# Reshaping a nanobody against a Bacillus AbrB/MazE/SpoVT family DNA-binding domain

Target sequence: MTIIKKIDKNGQITIPKDMLRELNFKDGLFVSVYRRQHLIIIEQKVNDAVSQCVLRNGRVSVPVELRYLLKIDNFTRLEVNVCLSTQKVFIKPLLQ

Starting nanobody (VHH): EVQLVESGGGLVQAGGSLRLSCVASGINSSLRYVAWYRQPPGNERDWVATINPVFANYADSVKGRFTVSRDNAKNTLYLQMNSLEPEDTATYYCWDQRRNIWGQGTLVTVSS

Here is the predicted structure of the unmutated complex.
């Protein structure tokens, strides 16, 4: 399932409801948000070595460091995918 | 092997206060990524507050009235609830995210 999203004015991305349901992600959950190559990865497995964010109203803050490194602003189109076997959300900035 | 037990619920009048406790027991039972949820009668379980060693976060409906905190020495999670409203009536559960375990719940009833 592939969906296109953008970062909102508060630096947050809304994860599609269907993806949240499939991953059993609920409000109040800590999620790890980190970079691998050109991708941002969001997962439920908490890891002290990476940024932790709270899922709130279906939204997750994307750390400023990651937005800077990947040149993401409010107009950048972001391809959002889910991998159910690894329980991860993958976010890929699209060049435009 | 890790168990969570909530306590401190009861009947309170609107405007009142209660403090809930959640005690973790068992080997290696330290609490790091923990939350309070609540289930109003006949409704789904709703998020209340979440805390880790660095910060806490709250649902909009309780922000400014509820405070979550931890006592690492006692392996205990607290929820201080002030200015209670009838809409706060629910069974309150603590949740340990790393272990994906829930306590049994403690009932809070707020009368008008």
């Amino acid at each position: 399932m592939t969906i296109i999203k953008k970062i909102d004015k508060n630096g947050q991305i809304t994860i599609p409801k269907d993806m949240l349901r499939e991953l059993n992600f609920k409000d109040g959950l800590f999620v790890s948000v980190y970079r691998r190559q050109h991708l941002i990865i969001i997962e439920q497995k908490v890891n002290d070595a990476v940024s932790q964010c709270v899922l709130r109203n279906g939204r997750v803050s994307v750390p400023v460091e990651l937005r800077y490194l990947l040149k993401i602003d409010n107009f950048t189109r972001l391809e959002v995918n889910v991998c159910l076997s690894t329980q991860k959300v993958f976010i890929k900035p699209l060049l435009q | 092997e890790v168990q969570l037990v909530e306590s401190g619920g009861g009947l309170v009048q609107a405007g009142g206060s209660l403090r809930l406790s959640c005690v973790a027991s068992g080997i290696n039972s330290s609490l790091r990524y923990v939350a309070w949820y609540r289930q109003p009668p006949g409704n789904e379980r709703d998020w209340v507050a979440t805390i880790n060693p660095v910060f806490a976060n709250y649902a909009d409906s309780v922000k400014g009235r509820f405070t979550v905190s931890r006592d690492n020495a006692k392996n205990t999670l607290y929820l201080q609830m002030n200015s209670l409203e009838p809409e706060d009536t629910a069974t309150y559960y603590c949740w340990d995210q790393r272990r994906n375990i829930w306590g049994q719940g403690t009932l809070v009833t707020v009368s008008s």

The site on the target combines strand residues (Gly28, Leu29, Phe30, Gln44, Gln52, Cys53, Val54, Arg56) with loop residues (Lys26, Asp27, Lys45, Val46, Asp48, Asn57). The nanobody meets it with all three CDRs and part of its framework. Numbering runs sequentially along each chain, with no antibody scheme, and residues below belong to the binder unless marked as the target's.

Every structure and outcome here comes from computer prediction, with nothing measured in an assay. Each variant is built on, and compared with, the current lead, initially the starting nanobody.

## T50D/A59M

In CDR2, Thr50 hydrogen-bonds to the backbone of target Gly28 and packs against target Gly28 and Phe30, while Ala59 only grazes target Arg56. Is the nanobody predicted to be a worse binder after T50D/A59M?

Yes, far worse, and the model cannot place it reliably. Burying a carboxylate against backbone and an aromatic ring is probably costly, though Met59 may contribute.

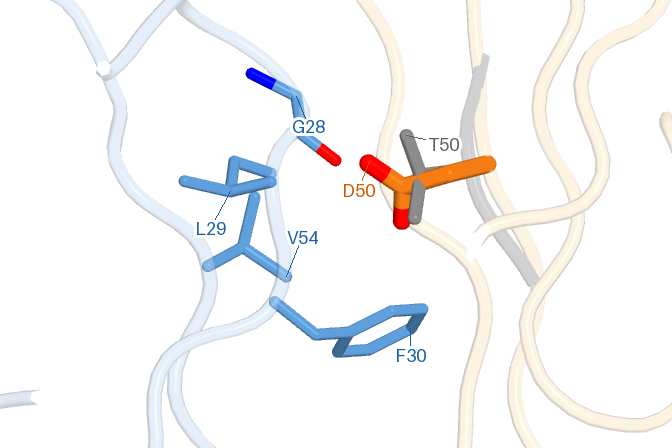
T50D laid onto the earlier pose near target Gly28, Leu29, Phe30 and Val54, with the old side chain gray, the new one orange and target residues blue. Dashes in these pictures mark polar contacts in a single prediction; the description keeps to bonds found in a majority of the models.

## I51V/R98Y

Ile51 in CDR2 brushes target Phe30, and Arg98 in CDR3 rests on target Val46. Does I51V/R98Y compromise predicted binding?

Yes, it does. Both replacements keep those contacts, and Tyr33 even gains a hydrogen bond to target Gln52, so the contacts do not explain the decline.

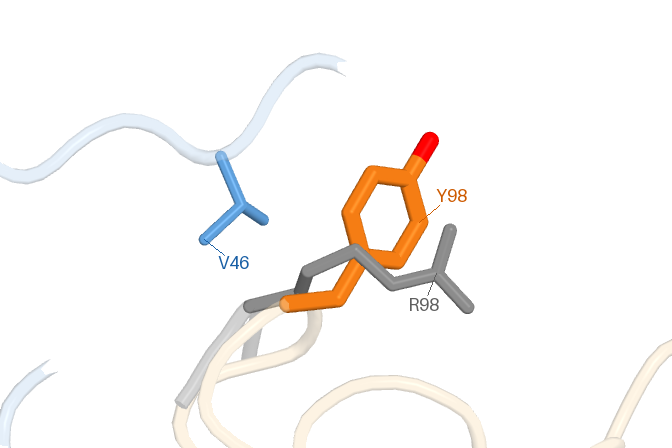
R98Y beside target Val46.

## Y33F/N52I/Q97V

Tyr33 in CDR1 packs on target Phe30, Val46 and Gln52 and hydrogen-bonds to target Asp48. Asn52 in CDR2 touches target Phe30. Gln97 in CDR3 lies against target Leu29 and Phe30, with hydrogen bonds to the target backbone at Phe30 and Gln44. Is the Y33F/N52I/Q97V variant expected to bind less well?

Yes, much less well, with no dependable pose. All three substitutions remove polar groups. Losing Gln97's backbone bonds is a plausible cause, but it is not tested alone.

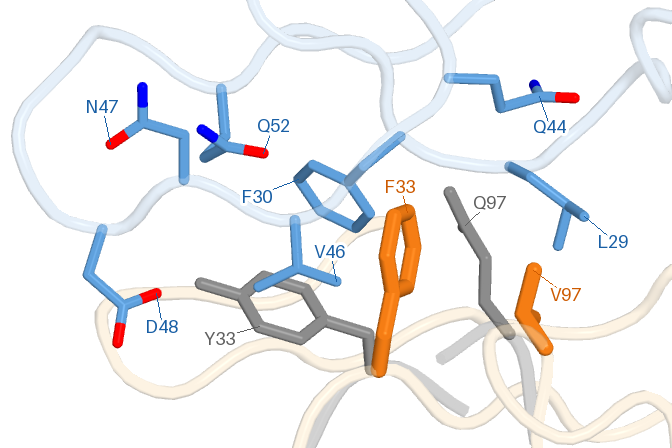
Q97V and Y33F among target Leu29, Phe30, Gln44, Val46, Asp48 and Gln52.

## Y33S/N57F

Y33S removes the ring lying on target Phe30. N57F replaces a CDR2 residue that touches target Val54 and hydrogen-bonds to target Arg56. Is this a worse binder in the model?

Yes, by a wide margin, and its placement is uncertain. Serine may leave a gap, phenylalanine may crowd its neighbors, or both.

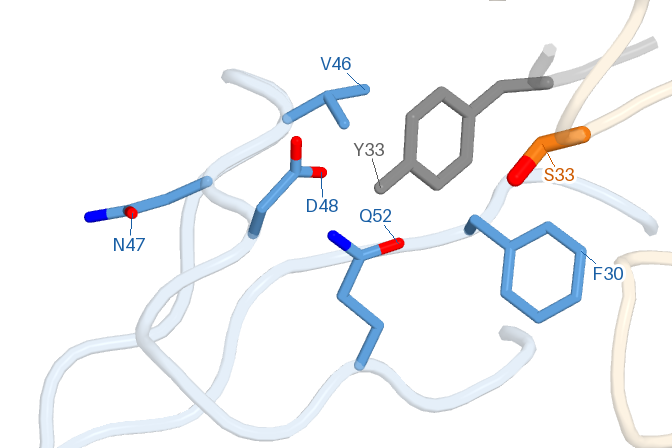
Y33S near target Phe30, Val46, Asp48 and Gln52.

## I51R/V54R/N57A

In CDR2, Ile51 grazes target Phe30, the binder's own Val54 has no steady contact, and Asn57 meets target Val54 and Arg56. Does I51R/V54R/N57A compromise computed binding?

No, it is an improvement, and this becomes the current lead. Ala57 still packs on target Val54 but gives up the hydrogen bond, which therefore seems dispensable. Neither arginine adds a contact, leaving the gain unexplained.

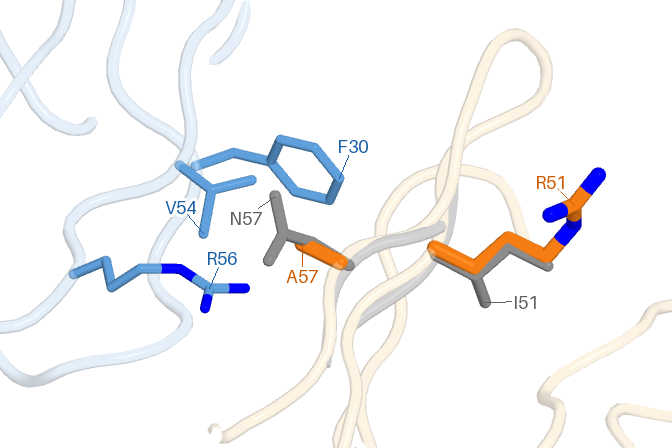
N57A and I51R with target Phe30, Val54 and Arg56.

## V34I/W95S

Val34 in CDR1 hardly reaches target Phe30, whereas Trp95 in CDR3 packs against target Lys26 and Leu29. Is V34I/W95S predicted to bind less well than the current lead?

Yes, far less well, and no convincing complex emerges. Serine cannot replace tryptophan's broad nonpolar surface, which makes W95S the likelier cause.

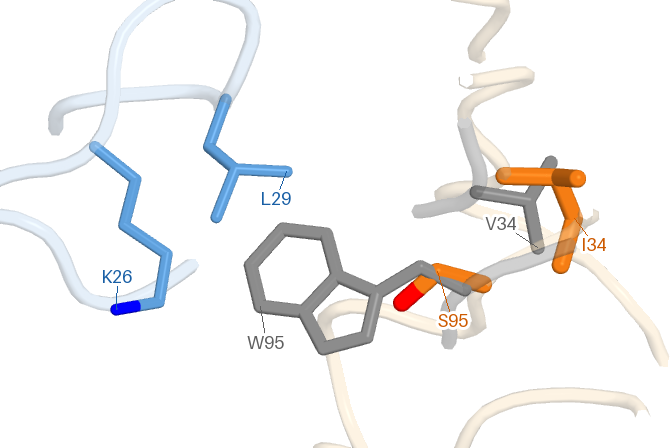
W95S and V34I with target Lys26 and Leu29.

## Y33T/Y58L

Tyr33 spans target Phe30, Val46, Asp48 and Gln52, while Tyr58 in CDR2 hydrogen-bonds through its backbone to target Arg56. Is the nanobody expected to be a worse binder after Y33T/Y58L?

Yes, it is worse. Leu58 keeps the backbone bond, but Thr33 holds only target Phe30, and Thr50 stops packing on target Gly28. The likely problem is that threonine surrenders contacts and offers nothing in return.

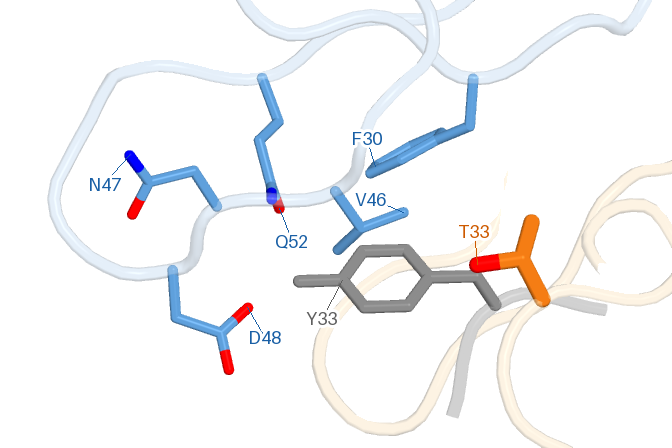
Y33T near target Phe30, Val46, Asp48 and Gln52.

## R51I/P53D

Arg51 skims target Phe30, and Pro53, also in CDR2, has no lasting contact. Does R51I/P53D compromise modelled binding?

No, it roughly matches the current lead, which stays. The contacts are unchanged, suggesting that both positions are peripheral and that Arg51 is not essential to the earlier gain.

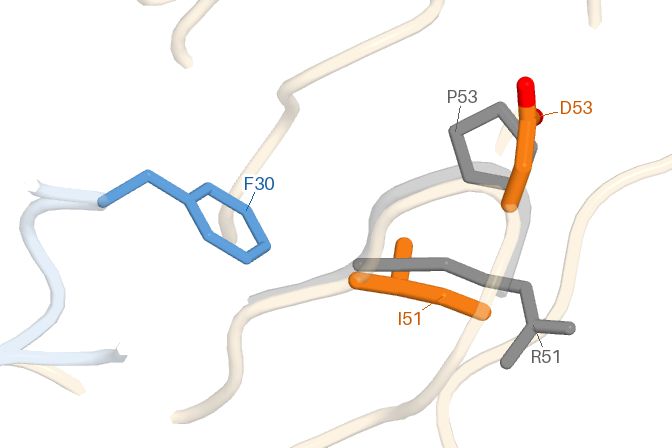
R51I and P53D with target Phe30.

## Y33S/T50D

Tyr33 and Thr50 both pack on target Phe30, and they hydrogen-bond to target Asp48 and Gly28, respectively. Is the Y33S/T50D variant predicted to bind less well?

Yes, much less well, without a trustworthy pose. Each substitution has already appeared in a heavy loss. Together they probably disturb the packing around target Phe30, but their shares cannot be separated.

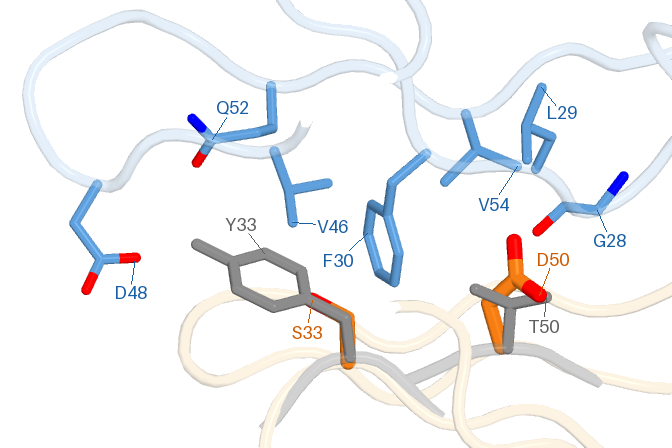
Y33S and T50D laid onto the earlier pose near target Gly28, Phe30, Val46, Asp48 and Gln52.

## Y33F/F55W/Y58T

Tyr33 offers its hydroxyl to target Asp48, Phe55 in CDR2 covers target Phe30 and Val54, and Tyr58's backbone bonds to target Arg56. Is Y33F/F55W/Y58T a worse binder in the prediction?

No, it binds about the same, and the current lead is retained. Phe33 loses the hydrogen bond but keeps its packing and adds target Asn47. Trp55 and Thr58 preserve their predecessors' contacts. The Tyr33 hydroxyl looks optional, shifting suspicion for the Y33F/N52I/Q97V result toward the other two substitutions.

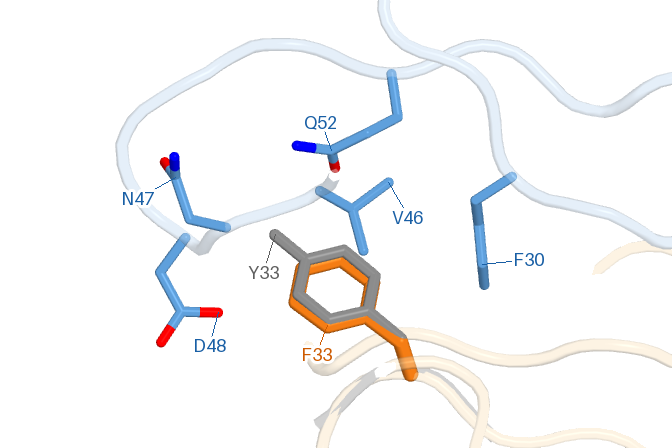
Y33F against target Phe30, Val46, Asn47, Asp48 and Gln52.

## N52E/Y58E

Asn52 sits against target Phe30, and Tyr58 makes its backbone bond to target Arg56. Does N52E/Y58E compromise expected binding?

Yes, it compromises it, although both contacts survive. Glu52 may pay a price for shedding water beside an aromatic ring, but the contacts do not settle which glutamate matters.

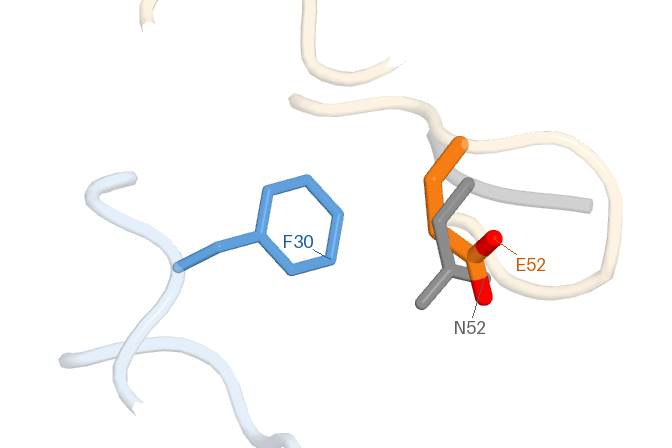
N52E beside target Phe30.

## R32H/R51I/F55M

Arg32 in CDR1 forms a salt bridge with target Asp48, Arg51 grazes target Phe30, and Phe55 packs on target Phe30 and Val54. Does the R32H/R51I/F55M variant bind less well in the model?

No, about as well, so the current lead stands. His32 has no steady contact, but Arg98 takes over the salt bridge, possibly compensating. Ile51 remains marginal, and Met55 packs where phenylalanine did, suggesting that no ring is needed there.

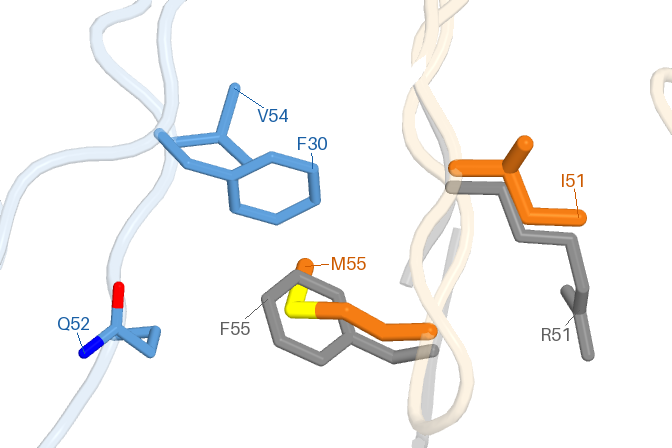
F55M and R51I with target Phe30, Gln52 and Val54.

## T50Q/N52Y

Thr50 fits against target Gly28 and Phe30, and Asn52 touches the same ring. Is the nanobody predicted to be a worse binder after T50Q/N52Y?

Yes, far worse, and the model finds no reliable arrangement. Both side chains grow, so crowding is a reasonable inference.

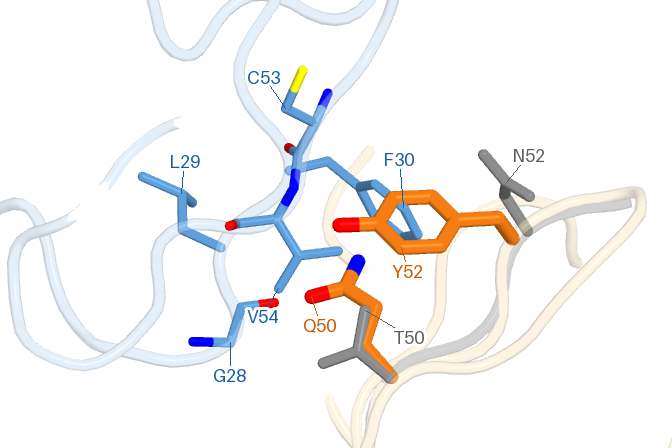
T50Q and N52Y laid onto the earlier pose near target Gly28, Leu29, Phe30, Cys53 and Val54.

## N52G/F55W/Q97V

Asn52, Phe55 and Gln97 all contact target Phe30, and Gln97 also hydrogen-bonds to the target backbone. Does N52G/F55W/Q97V compromise computed binding?

Yes, severely, leaving the pose in doubt. Trp55 was tolerated earlier, which points toward the missing side chain at 52 or the missing amide at 97.

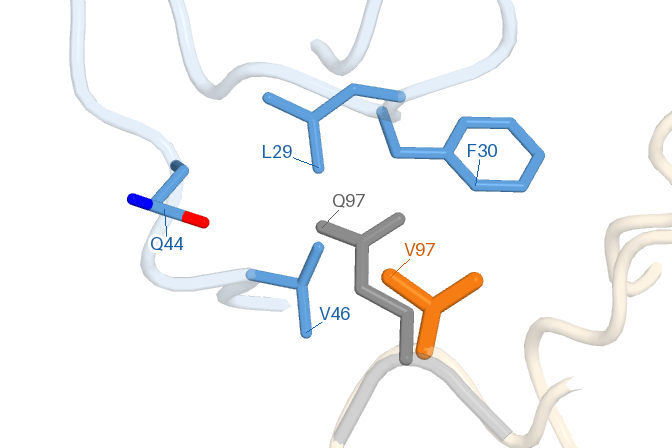
Q97V laid onto the earlier pose near target Leu29, Phe30, Gln44 and Val46.

## Y33D/R51I

Tyr33 contacts target Phe30, Val46, Asp48 and Gln52, while Arg51 only skims target Phe30. Is the Y33D/R51I variant expected to bind less well?

No, it binds better and becomes the current lead. Asp33 packs on target Phe30 and Lys45 and forms a salt bridge with that lysine, while Ile51 stays peripheral.

The surrounding interface adjusts. Asn52 gains a hydrogen bond to target Gln52, Phe55 packs on that glutamine, and Arg32 comes near the like charge of target Lys45. Tyr37 and Trp95 no longer pack on target Lys26, and Gln97 loses its backbone bond to target Gln44.

R51I appeared in two neutral variants, so Asp33 is the likelier source of the gain, though it is not isolated. Its charge pairing may repay the loss of the ring in a way that serine and threonine cannot.

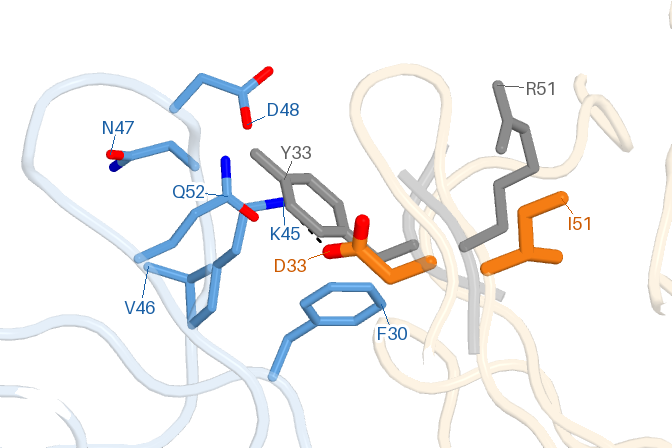
Y33D and R51I with target Phe30, Lys45, Val46, Asp48 and Gln52.

## T50Y/W95V

Thr50 still bonds to target Gly28 and packs on target Phe30, and Trp95 now rests on target Leu29. Is T50Y/W95V a worse binder than the current lead in the prediction?

Yes, far worse, with no credible placement. Tyrosine probably overfills a tight spot, while valine may be too short to reach the leucine.

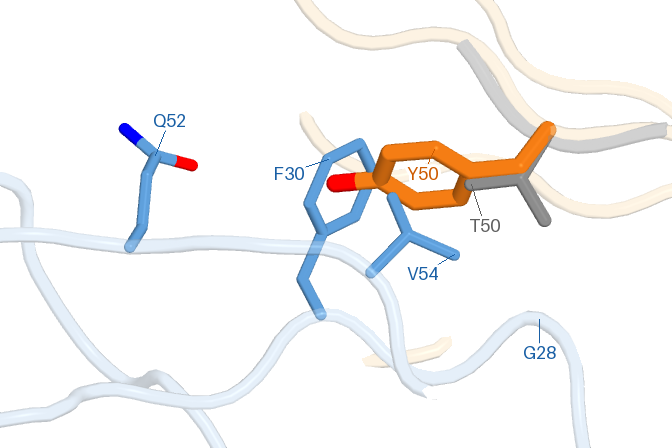
T50Y laid onto the earlier pose near target Gly28, Phe30, Gln52 and Val54.

## D33W/Q97I

Asp33 pairs with target Lys45. Gln97 packs on target Leu29, Phe30 and Gln44 and hydrogen-bonds to the backbone of that phenylalanine. Does D33W/Q97I compromise modelled binding?

Yes, greatly, and the complex is no longer predicted with confidence. Tryptophan cannot form the salt bridge, and isoleucine's side chain cannot hydrogen-bond, so either loss could account for it.

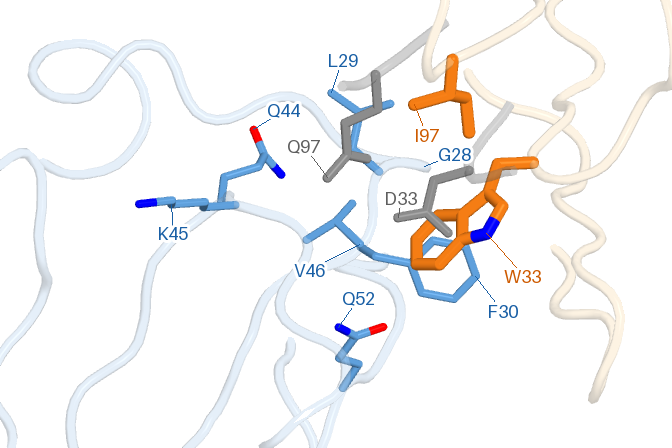
Q97I and D33W among target Leu29, Phe30, Gln44 and Lys45.

## F55I/A56T

Phe55 now packs on target Phe30, Gln52, Cys53 and Val54, and its CDR2 neighbor Ala56 has no steady contact. Is the F55I/A56T variant predicted to bind less well?

No, it binds better and takes over as the current lead. Ile55 touches only target Phe30 and Gln52, Thr56 makes no lasting contact, and framework Asp60 loses its salt bridge to target Arg56. These contacts do not explain the gain, though two beta-branched residues might favor a better-fitting loop shape.

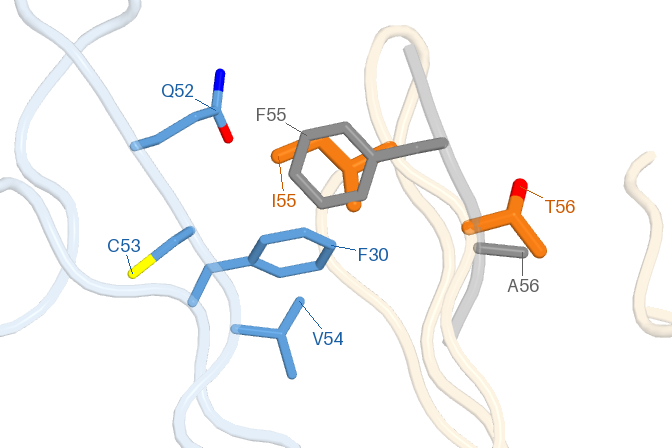
F55I and A56T with target Phe30, Gln52, Cys53 and Val54.

## The final design

The best design overall carries Y33D/V54R/F55I/A56T/N57A, with position 51 back to isoleucine. It is predicted to bind far better than the starting nanobody, with a confidently modelled interface.

Final sequence: EVQLVESGGGLVQAGGSLRLSCVASGINSSLRDVAWYRQPPGNERDWVATINPRITAYADSVKGRFTVSRDNAKNTLYLQMNSLEPEDTATYYCWDQRRNIWGQGTLVTVSS

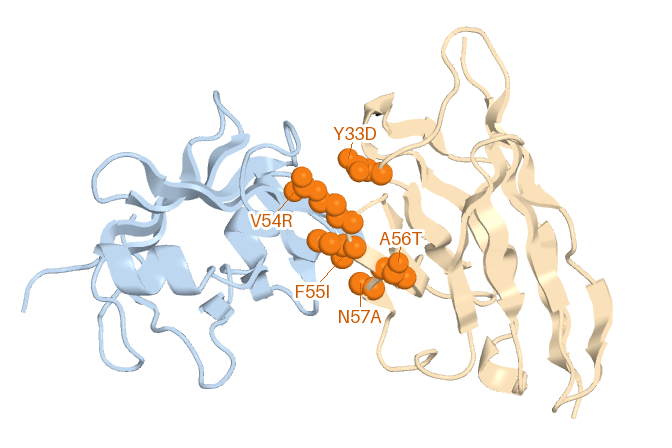
The whole final complex, with the target pale blue, the binder pale orange and the side chains that differ from the start as orange spheres.

## What this target wants from a binder

The predictions favor a binder that surrounds target Phe30 and hydrogen-bonds to the nearby backbone. Small, neutral Thr50 bonds to target Gly28, Gln97 bonds to target Phe30, and bulky Trp95 covers target Leu29. Every variant changing one of these three fares far worse, although each also carries other substitutions. Asn52 likewise seems worth keeping as a compact polar residue between target Phe30 and Gln52. Framework Tyr37 and Trp47, never varied, hold the target around Asp27.

At position 33, the predictions favor an aspartate paired with target Lys45, with tyrosine or phenylalanine as workable alternatives. Arg32 supplies a positive partner for target Asp48, a role Arg98 can apparently assume. Position 55 accepts several hydrophobic side chains, with isoleucine in the best design, and alanine suffices at 57. Position 58 contacts the target through its backbone, while 51, 53, 54 and 56 contribute little direct contact.

The predictions argue against charge or bulk at 50, a small residue at 95, a branched hydrophobe at 97, replacing Asn52, and serine or threonine at 33. They also show that extra contacts alone are no guarantee of better computed binding.